# Reading an antibody interface with a TrmB-domain protein

The target is a transcription regulator TrmB N-terminal domain-containing protein from Chloroflexota; the sequence may cover just one domain. The binding site spans helices bearing charged and nonpolar side chains, along with an acidic strand and loop.

Target sequence: MFGSKQGKQQRLDQYEALLAETPLTAAELAYRLGVPRSTVIRDLPLLEERGLLLSEDEEGRLHMFRRWW

Starting antibody Fv: VH: QVQLQQWGAGLLKPSETLSLTCAVYGGSVSGSTWSWIRQPPGKGLEWIGEIDPNRNPDYNPSLKSRVTMSVDTSKNQFSLKVSSVTAADTAVYFCARGSNPLAPMDVWGKGTTVTVSS VL: QSVLTQPPSASGTPGQRVSISCSGSSSKVRILGVWWYQQLPGTAPKLLIFENRKRPSGVPDRFSGSKSGTSASLAISGLRSEDEADYYCAADVFGVAGIVFGTGTKVTVL

Predicted starting complex, target first:
Amino acid sequence: MFGSKQGKQQRLDQYEALLAETPLTAAELAYRLGVPRSTVIRDLPLLEERGLLLSEDEEGRLHMFRRWW
Amino acid sequence: QVQLQQWGAGLLKPSETLSLTCAVYGGSVSGSTWSWIRQPPGKGLEWIGEIDPNRNPDYNPSLKSRVTMSVDTSKNQFSLKVSSVTAADTAVYFCARGSNPLAPMDVWGKGTTVTVSS
Amino acid sequence: QSVLTQPPSASGTPGQRVSISCSGSSSKVRILGVWWYQQLPGTAPKLLIFENRKRPSGVPDRFSGSKSGTSASLAISGLRSEDEADYYCAADVFGVAGIVFGTGTKVTVL
């Protein structure tokens, strides 16, 4: 199982759930999901396509906000 | 403390395949992400790619068609191949460890000079 | 090919503060998680800063990083002769696979 592809929609759901609890860096997201950091970086625009905004703080943590418009 | 030793052929002719190996000491190749980076003479650093032993590698898009990286867990090593080399591939090549959540390249090998004759 | 822009050089006298900028080639390049590397002559790069401003164990606190908007900066306070080296930023770019390095800055201690 480790090393199997996760479905893209499952990864996006997991990012959303994790970021709803606390801001995390791309590296921390990668660690929690068991995927390379590059996969997380590649996925971020798709997460924003769900109507979310991602903002990075001074320590690299991504803060998630739901776009109202 | 993790240390990296690297080796490979240093002088190549155009069209040959560059092949470099990096051995991991003081840690397991299975425990981290591993990278290759190169630096042409007098120029800056260029990321070539990274590999996780359990996943497909990610490569720099400009090099992807010519690059293959692999891991040998039984020897605790990882490797780089660059096919169809030209003089533009002349550089010092570094292997490096990436550790989460720290950084993708927090421990570096000493570098291997590769010269492609013109 | 994406690249992060740095000034080609910076200089100072011992004890001074030197700052090095790092930014994408346009305002549309969103950089994430900036790292800084020091490369002493003839050696491999050494990690100084990760995740914009964090220092690994063993890096003196006179090295500091920051990021504001789409631009990042490395500052060296209390400049010493041993700080004479090339400095590279590196970052992820939003939506782009792979690490992008900066063009490099040669720091000279006068």

All structures and binding effects described here are predicted by computation, not measured in a laboratory. Binder residues are marked HC (heavy chain) or LC (light chain) and numbered sequentially along each chain; unmarked residues belong to the target. Each trial modifies the working design, the best so far, and is compared with it.

## The helical face and its rim

Trial 1. HC Asn56 has no lasting contact with the target. What does HC N56R do?

Result: Predicted affinity is about the same, and the swap is not kept. Arginine finds no stable partner either, which may be why the added charge matters little.

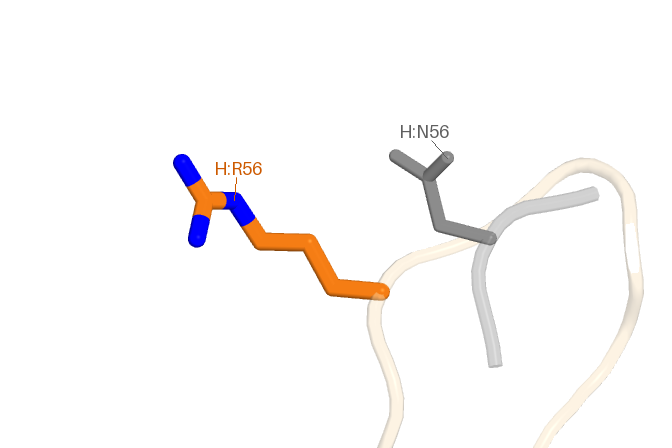
HC N56R, with no target residue near enough to draw; close-ups show old side chains in gray, new ones in orange and target residues in blue. Each close-up shows one of several predicted models, with close polar atoms joined by dashes; a bond that most other predictions lack is treated as absent in the text.

Trial 2. HC Asp58 hydrogen-bonds to Ser38 and forms a salt bridge with Arg42. How does HC D58H fare?

Result: Computed binding goes down. Histidine only grazes Pro36 and Ser38, and LC Asn52 loses its hydrogen bond to Glu56. A mostly neutral ring probably cannot replace a negative charge beside Arg42.

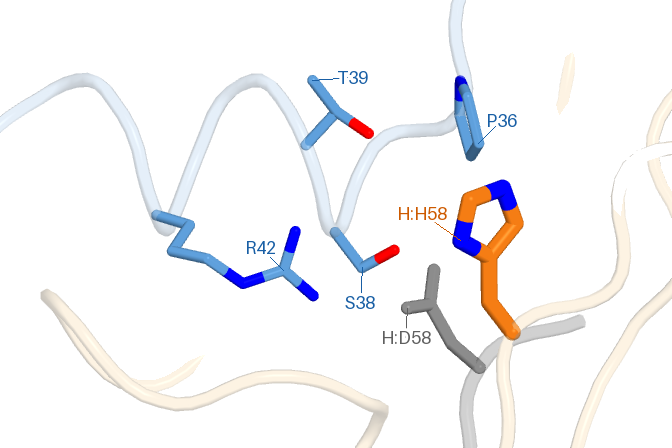
HC D58H with target Pro36, Ser38, Thr39 and Arg42.

Trial 3. LC Phe94 rests against Leu44, Pro45 and Glu48. What follows from LC F94I?

Result: Predicted affinity holds roughly steady, and phenylalanine stays. Isoleucine retains only the Pro45 contact. Elsewhere, LC Arg30 loses its bond to the Leu54 backbone, while LC Arg53 settles against Glu58. This patch seems to tolerate a smaller hydrophobic side chain.

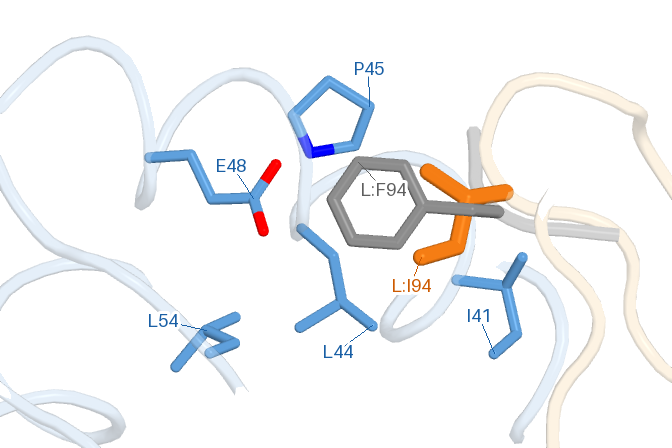
LC F94I with target Leu44, Pro45 and Glu48.

Trial 4. HC Pro101 brushes Ala27 and Glu28, LC Glu51 lies against Thr25 and hydrogen-bonds to it, and LC Phe94 covers the Leu44 patch. What about HC P101I/LC E51L/LC F94L?

Result: Computed binding is little changed, and the swaps are dropped. The new side chains meet Tyr31, Thr25 and Leu44, respectively. The Thr25 hydrogen bond disappears, as does that between HC Glu50 and Ser38. Gains and losses may cancel.

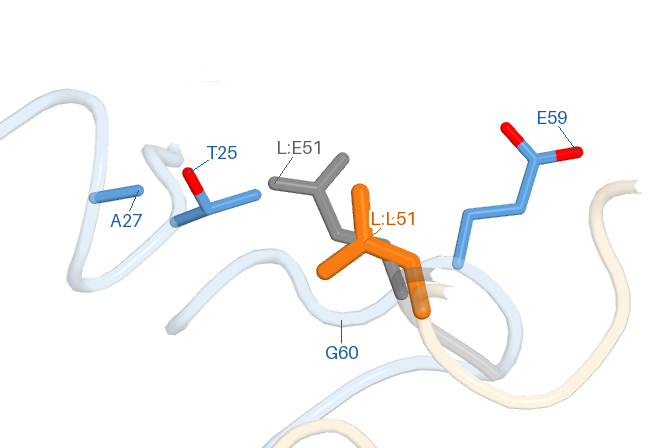
LC E51L with target Thr25, Ala27, Glu59 and Gly60.

Trial 5. LC Asp92 pairs with Arg37 and leans on Ile41, LC Val93 skims Ile41, and HC Asn54 has no regular partner. How does HC N54I/LC D92L/LC V93L compare?

Result: Predicted affinity falls sharply, and the binder cannot be placed reliably. Removing the charge that partners Arg37 is a plausible cause, though no swap is tested alone.

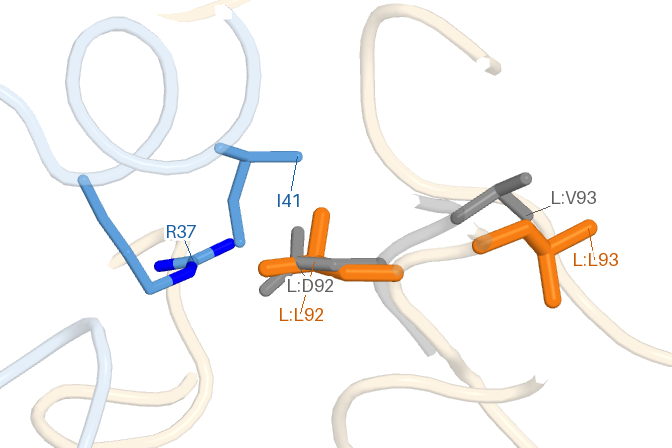
LC D92L/LC V93L, overlaid on the earlier design's pose, with target Arg37 and Ile41.

## The acidic loop and the heavy-chain loops

Trial 6. LC Glu51 hydrogen-bonds to Thr25, near the target's acidic loop. What happens when LC E51D shortens it?

Result: The swap is predicted to improve binding and enters the working design. Aspartate only lightly touches Thr25, Glu58, Glu59 and Gly60, and HC Glu50 loses its bond to Ser38. These contacts do not explain the gain; perhaps a shorter side chain crowds the loop less.

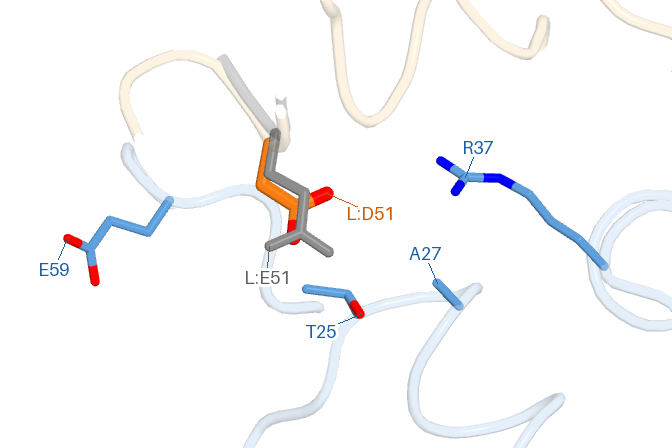
LC E51D with target Thr25, Ala27, Arg37 and Glu59.

Trial 7. In the working design, HC Arg55, HC Asn56 and HC Ala103 all lack persistent target contacts. What comes of HC R55G/HC N56R/HC A103P?

Result: The variant outperforms in silico, and all three swaps carry forward. HC Arg56 just reaches Pro36, the other two remain out of steady contact, and LC Trp35 stops resting on Arg37. Glycine and proline may alter loop shape, but the credit cannot be assigned. HC N56R alone makes little difference in trial 1.

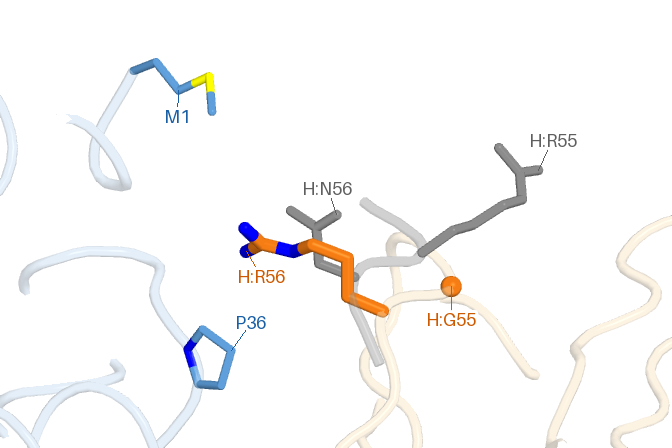
HC R55G/HC N56R with target Met1 and Pro36.

Trial 8. HC Asn100 grazes Ala27, Tyr31 and Val35, and HC Pro101 sits against Tyr31. LC Asn52 hydrogen-bonds to Glu56 and the Asp57 backbone while touching Glu58. What does HC N100F/HC P101W/LC N52R do?

Result: Computed binding goes down steeply. HC Phe100 lies on Gly34, Val35 and Pro36, but HC Trp101 finds no lasting contact. LC Arg52 forms a salt bridge with Glu56, while LC Arg53 loses its bridge to Glu58. The larger residues may disrupt more than they add.

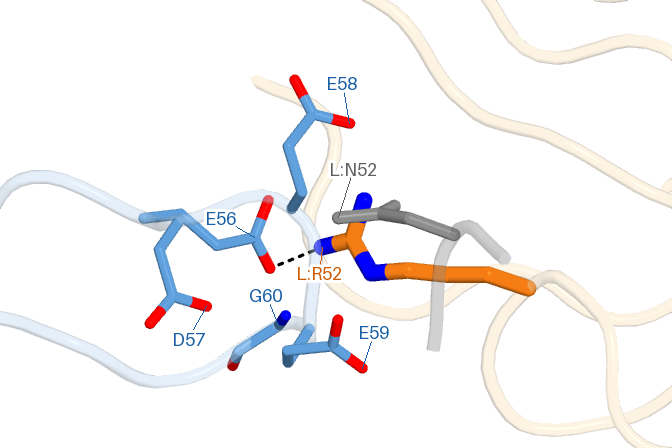
LC N52R with target Glu56 through Gly60.

Trial 9. HC Pro104 makes glancing contact with Arg37. How does HC P104V fare?

Result: It is predicted to impair binding. Valine touches Arg37 just as lightly, so contacts offer little explanation. Proline's ring may help hold the loop in shape.

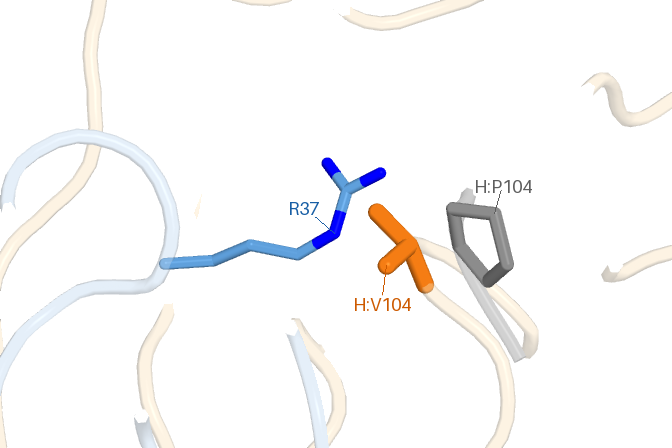
HC P104V with target Arg37.

## The light chain across helix and strand

Trial 10. LC Leu32 rests on Glu56, LC Arg53 forms salt bridges with Glu58 and Glu59, and LC Gly95 hydrogen-bonds to Ile41, backbone to backbone. What follows from LC L32Y/LC R53N/LC G95E?

Result: Predicted affinity falls a long way, and no dependable pose emerges. Lost charge pairing, added bulk or the loss of glycine's flexibility could each contribute.

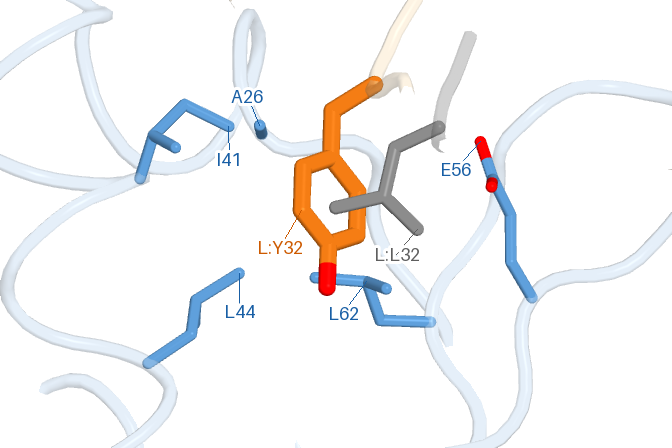
LC L32Y with target Ile41, Leu44, Glu56 and Leu62.

Trial 11. LC Leu32 contacts Glu56, LC Asp92 pairs with Arg37, and LC Ala97 brushes Ser38 and Arg42. What about LC L32H/LC D92R/LC A97Q?

Result: The variant underperforms badly in silico, with its placement uncertain. An arginine facing Arg37 could repel it. As in trial 5, however, LC Asp92 is not the only residue replaced.

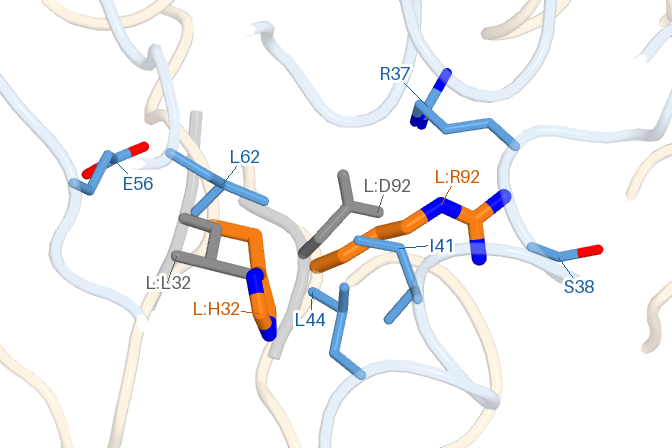
LC L32H/LC D92R, overlaid on the earlier design's pose, with target Arg37, Ile41 and Glu56.

Trial 12. LC Ile99 only just reaches Arg37. What does the polar swap LC I99T bring?

Result: Computed binding goes down. Threonine hydrogen-bonds to Arg37, HC Ser99 to that residue's backbone, and HC Glu50 to Ser38. Meanwhile, HC Pro101 comes off Tyr31 and LC Asn52 loses its bond to Glu56. The new bonds may not repay those losses, since polar groups must shed water to form them.

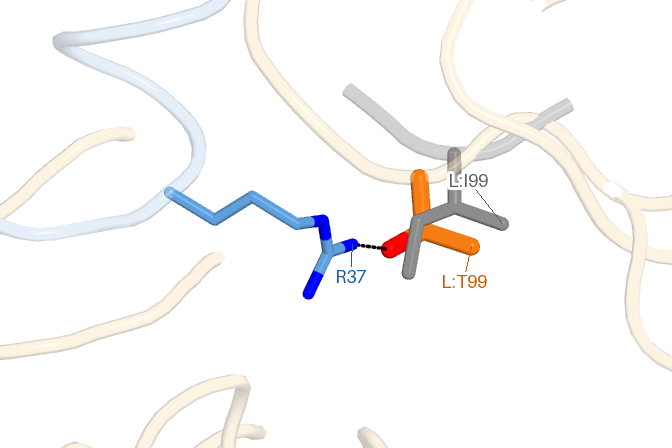
LC I99T with target Arg37.

## Around target Glu58 and Glu59

Trial 13. LC Arg53 lies along Glu58 and Glu59, pairing with their charges. What does LC R53N do alone?

Result: Predicted affinity falls sharply. Asparagine holds no steady contact, and neighboring LC Lys54 slips off Glu59. The loop appears to need a long, positive side chain here, and this swap could be enough to explain trial 10.

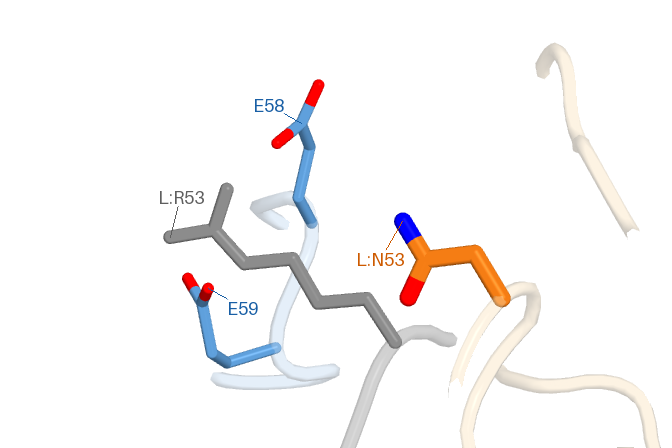
LC R53N with target Glu58 and Glu59.

Trial 14. LC Asp51 skims Thr25 and the acidic loop, LC Arg53 bridges Glu58 and Glu59, and LC Phe94 covers Leu44, Pro45 and Glu48. How does LC D51Q/LC R53K/LC F94L compare?

Result: The combination is predicted to impair binding severely. Glutamine bonds to the Glu59 backbone, lysine pairs only with Glu59, and leucine retains Leu44 and Pro45. Because LC F94L also appears in the neutral trial 4, suspicion falls on the other swaps, without proof.

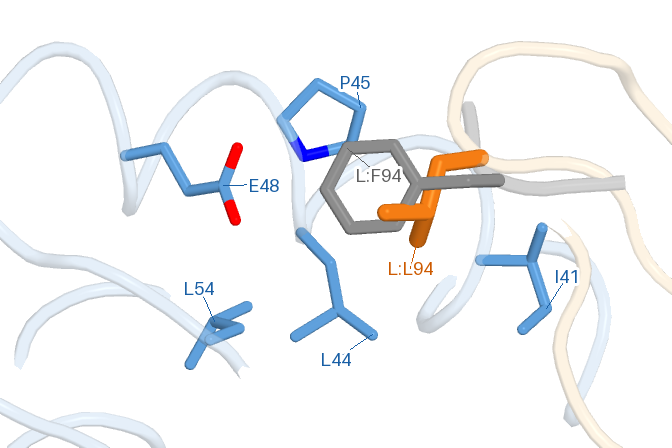
LC F94L with target Leu44, Pro45 and Glu48.

Trial 15. LC Asp51 has only faint contact with Thr25 and the loop. What happens with the longer, nonpolar side chain of LC D51M?

Result: Computed binding goes down greatly. Methionine presses against Thr25, Glu59 and Arg61, but LC Asn52 loses its Asp57 backbone bond and HC Asp52 leaves Pro36. Filling this space may push other contacts out of alignment.

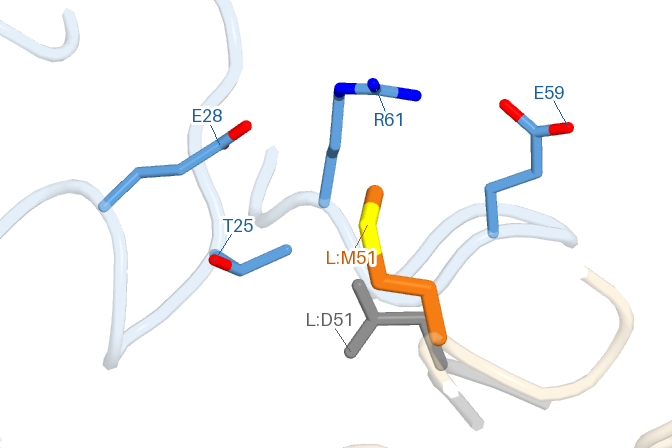
LC D51M with target Thr25, Glu28, Glu59 and Arg61.

Trial 16. LC D51E keeps the charge of that lightly touching aspartate and restores the starting residue. How does it fare?

Result: It underperforms by a wide margin in silico. Glutamate merely grazes Thr25, Ala27, Glu58 and Glu59, while HC Asp52 comes off Pro36 and HC Pro101 off Tyr31. With charge unchanged, length looks decisive, which also fits the methionine and glutamine variants.

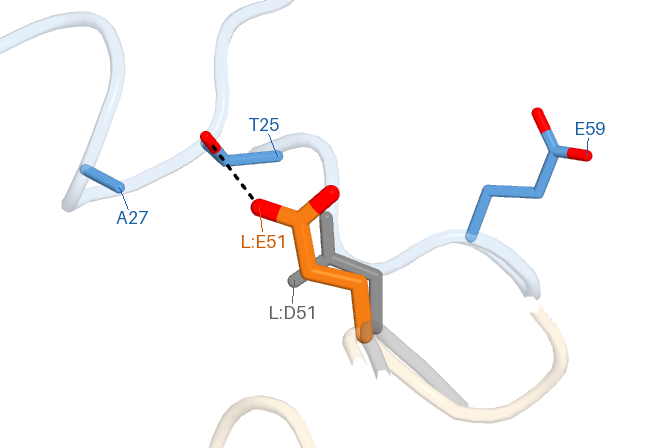
LC D51E with target Thr25, Ala27 and Glu59.

## The third light-chain loop

Trial 17. LC Gly98 has no stable contact with the target. What does LC G98L do?

Result: Predicted affinity rises, and the swap joins the working design. Leucine makes no lasting target contact either, but LC Ala97 now rests on Arg42, while LC Leu32 leaves Glu56. The benefit is probably indirect, perhaps through loop shape.

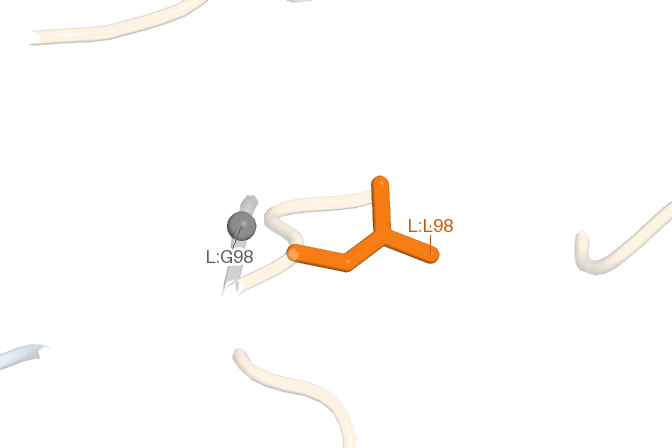
LC G98L, with no target residue near enough to draw.

Trial 18. LC Val96 brushes Ile41. What comes of LC V96L?

Result: Computed binding stays about level, and valine remains. Leucine touches Ile41 just as faintly, so its extra carbon seems to add little.

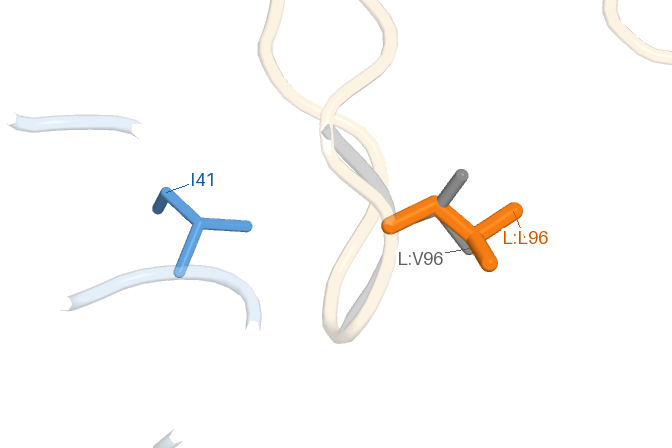
LC V96L with target Ile41.

## The whole interface

The best design comes from trial 17 and carries HC R55G/HC N56R/HC A103P/LC E51D/LC G98L. It far outperforms the start in silico, and its interface is modelled with confidence.

Final sequence: VH: QVQLQQWGAGLLKPSETLSLTCAVYGGSVSGSTWSWIRQPPGKGLEWIGEIDPNGRPDYNPSLKSRVTMSVDTSKNQFSLKVSSVTAADTAVYFCARGSNPLPPMDVWGKGTTVTVSS VL: QSVLTQPPSASGTPGQRVSISCSGSSSKVRILGVWWYQQLPGTAPKLLIFDNRKRPSGVPDRFSGSKSGTSASLAISGLRSEDEADYYCAADVFGVALIVFGTGTKVTVL

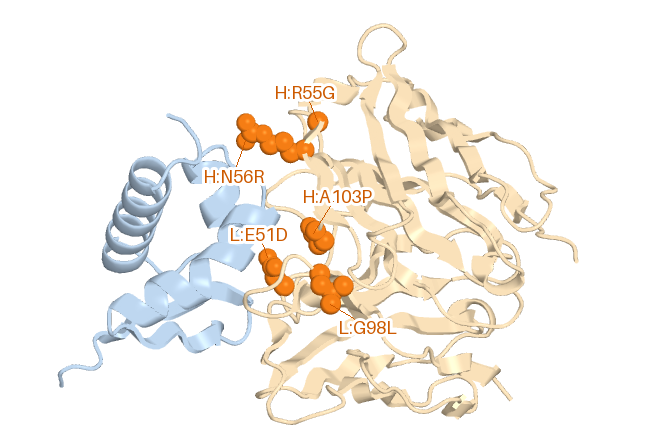
The final complex, with the target pale blue, the binder pale orange and side chains that differ from the start as orange spheres.

The predictions favor matching the target's charges patch by patch. On the helical face, that means acidic side chains: HC Asp58 for Ser38 and Arg42, and probably LC Asp92 for Arg37. On the acidic strand and loop, it means LC Arg53 for Glu58 and Glu59, supported by hydrogen bonds from LC Asn52. LC Lys67 pairs with Glu56, and LC Arg30 with helical Glu48.

Between these charges, the modelled interface uses a hydrophobic residue at LC position 94, where phenylalanine and isoleucine both serve, and a backbone bond from LC Gly95 to Ile41. HC Pro101 rests on Tyr31, and HC Pro104 on Arg37. The predictions also favor a short aspartate at LC position 51, leucine at LC position 98 and the heavy-chain swaps as a group, although these make little direct contact.

They argue against removing the charge partners, lengthening LC Asp51, swapping HC Pro104 for valine or LC Ile99 for threonine, and adding contacts at the expense of those already in place.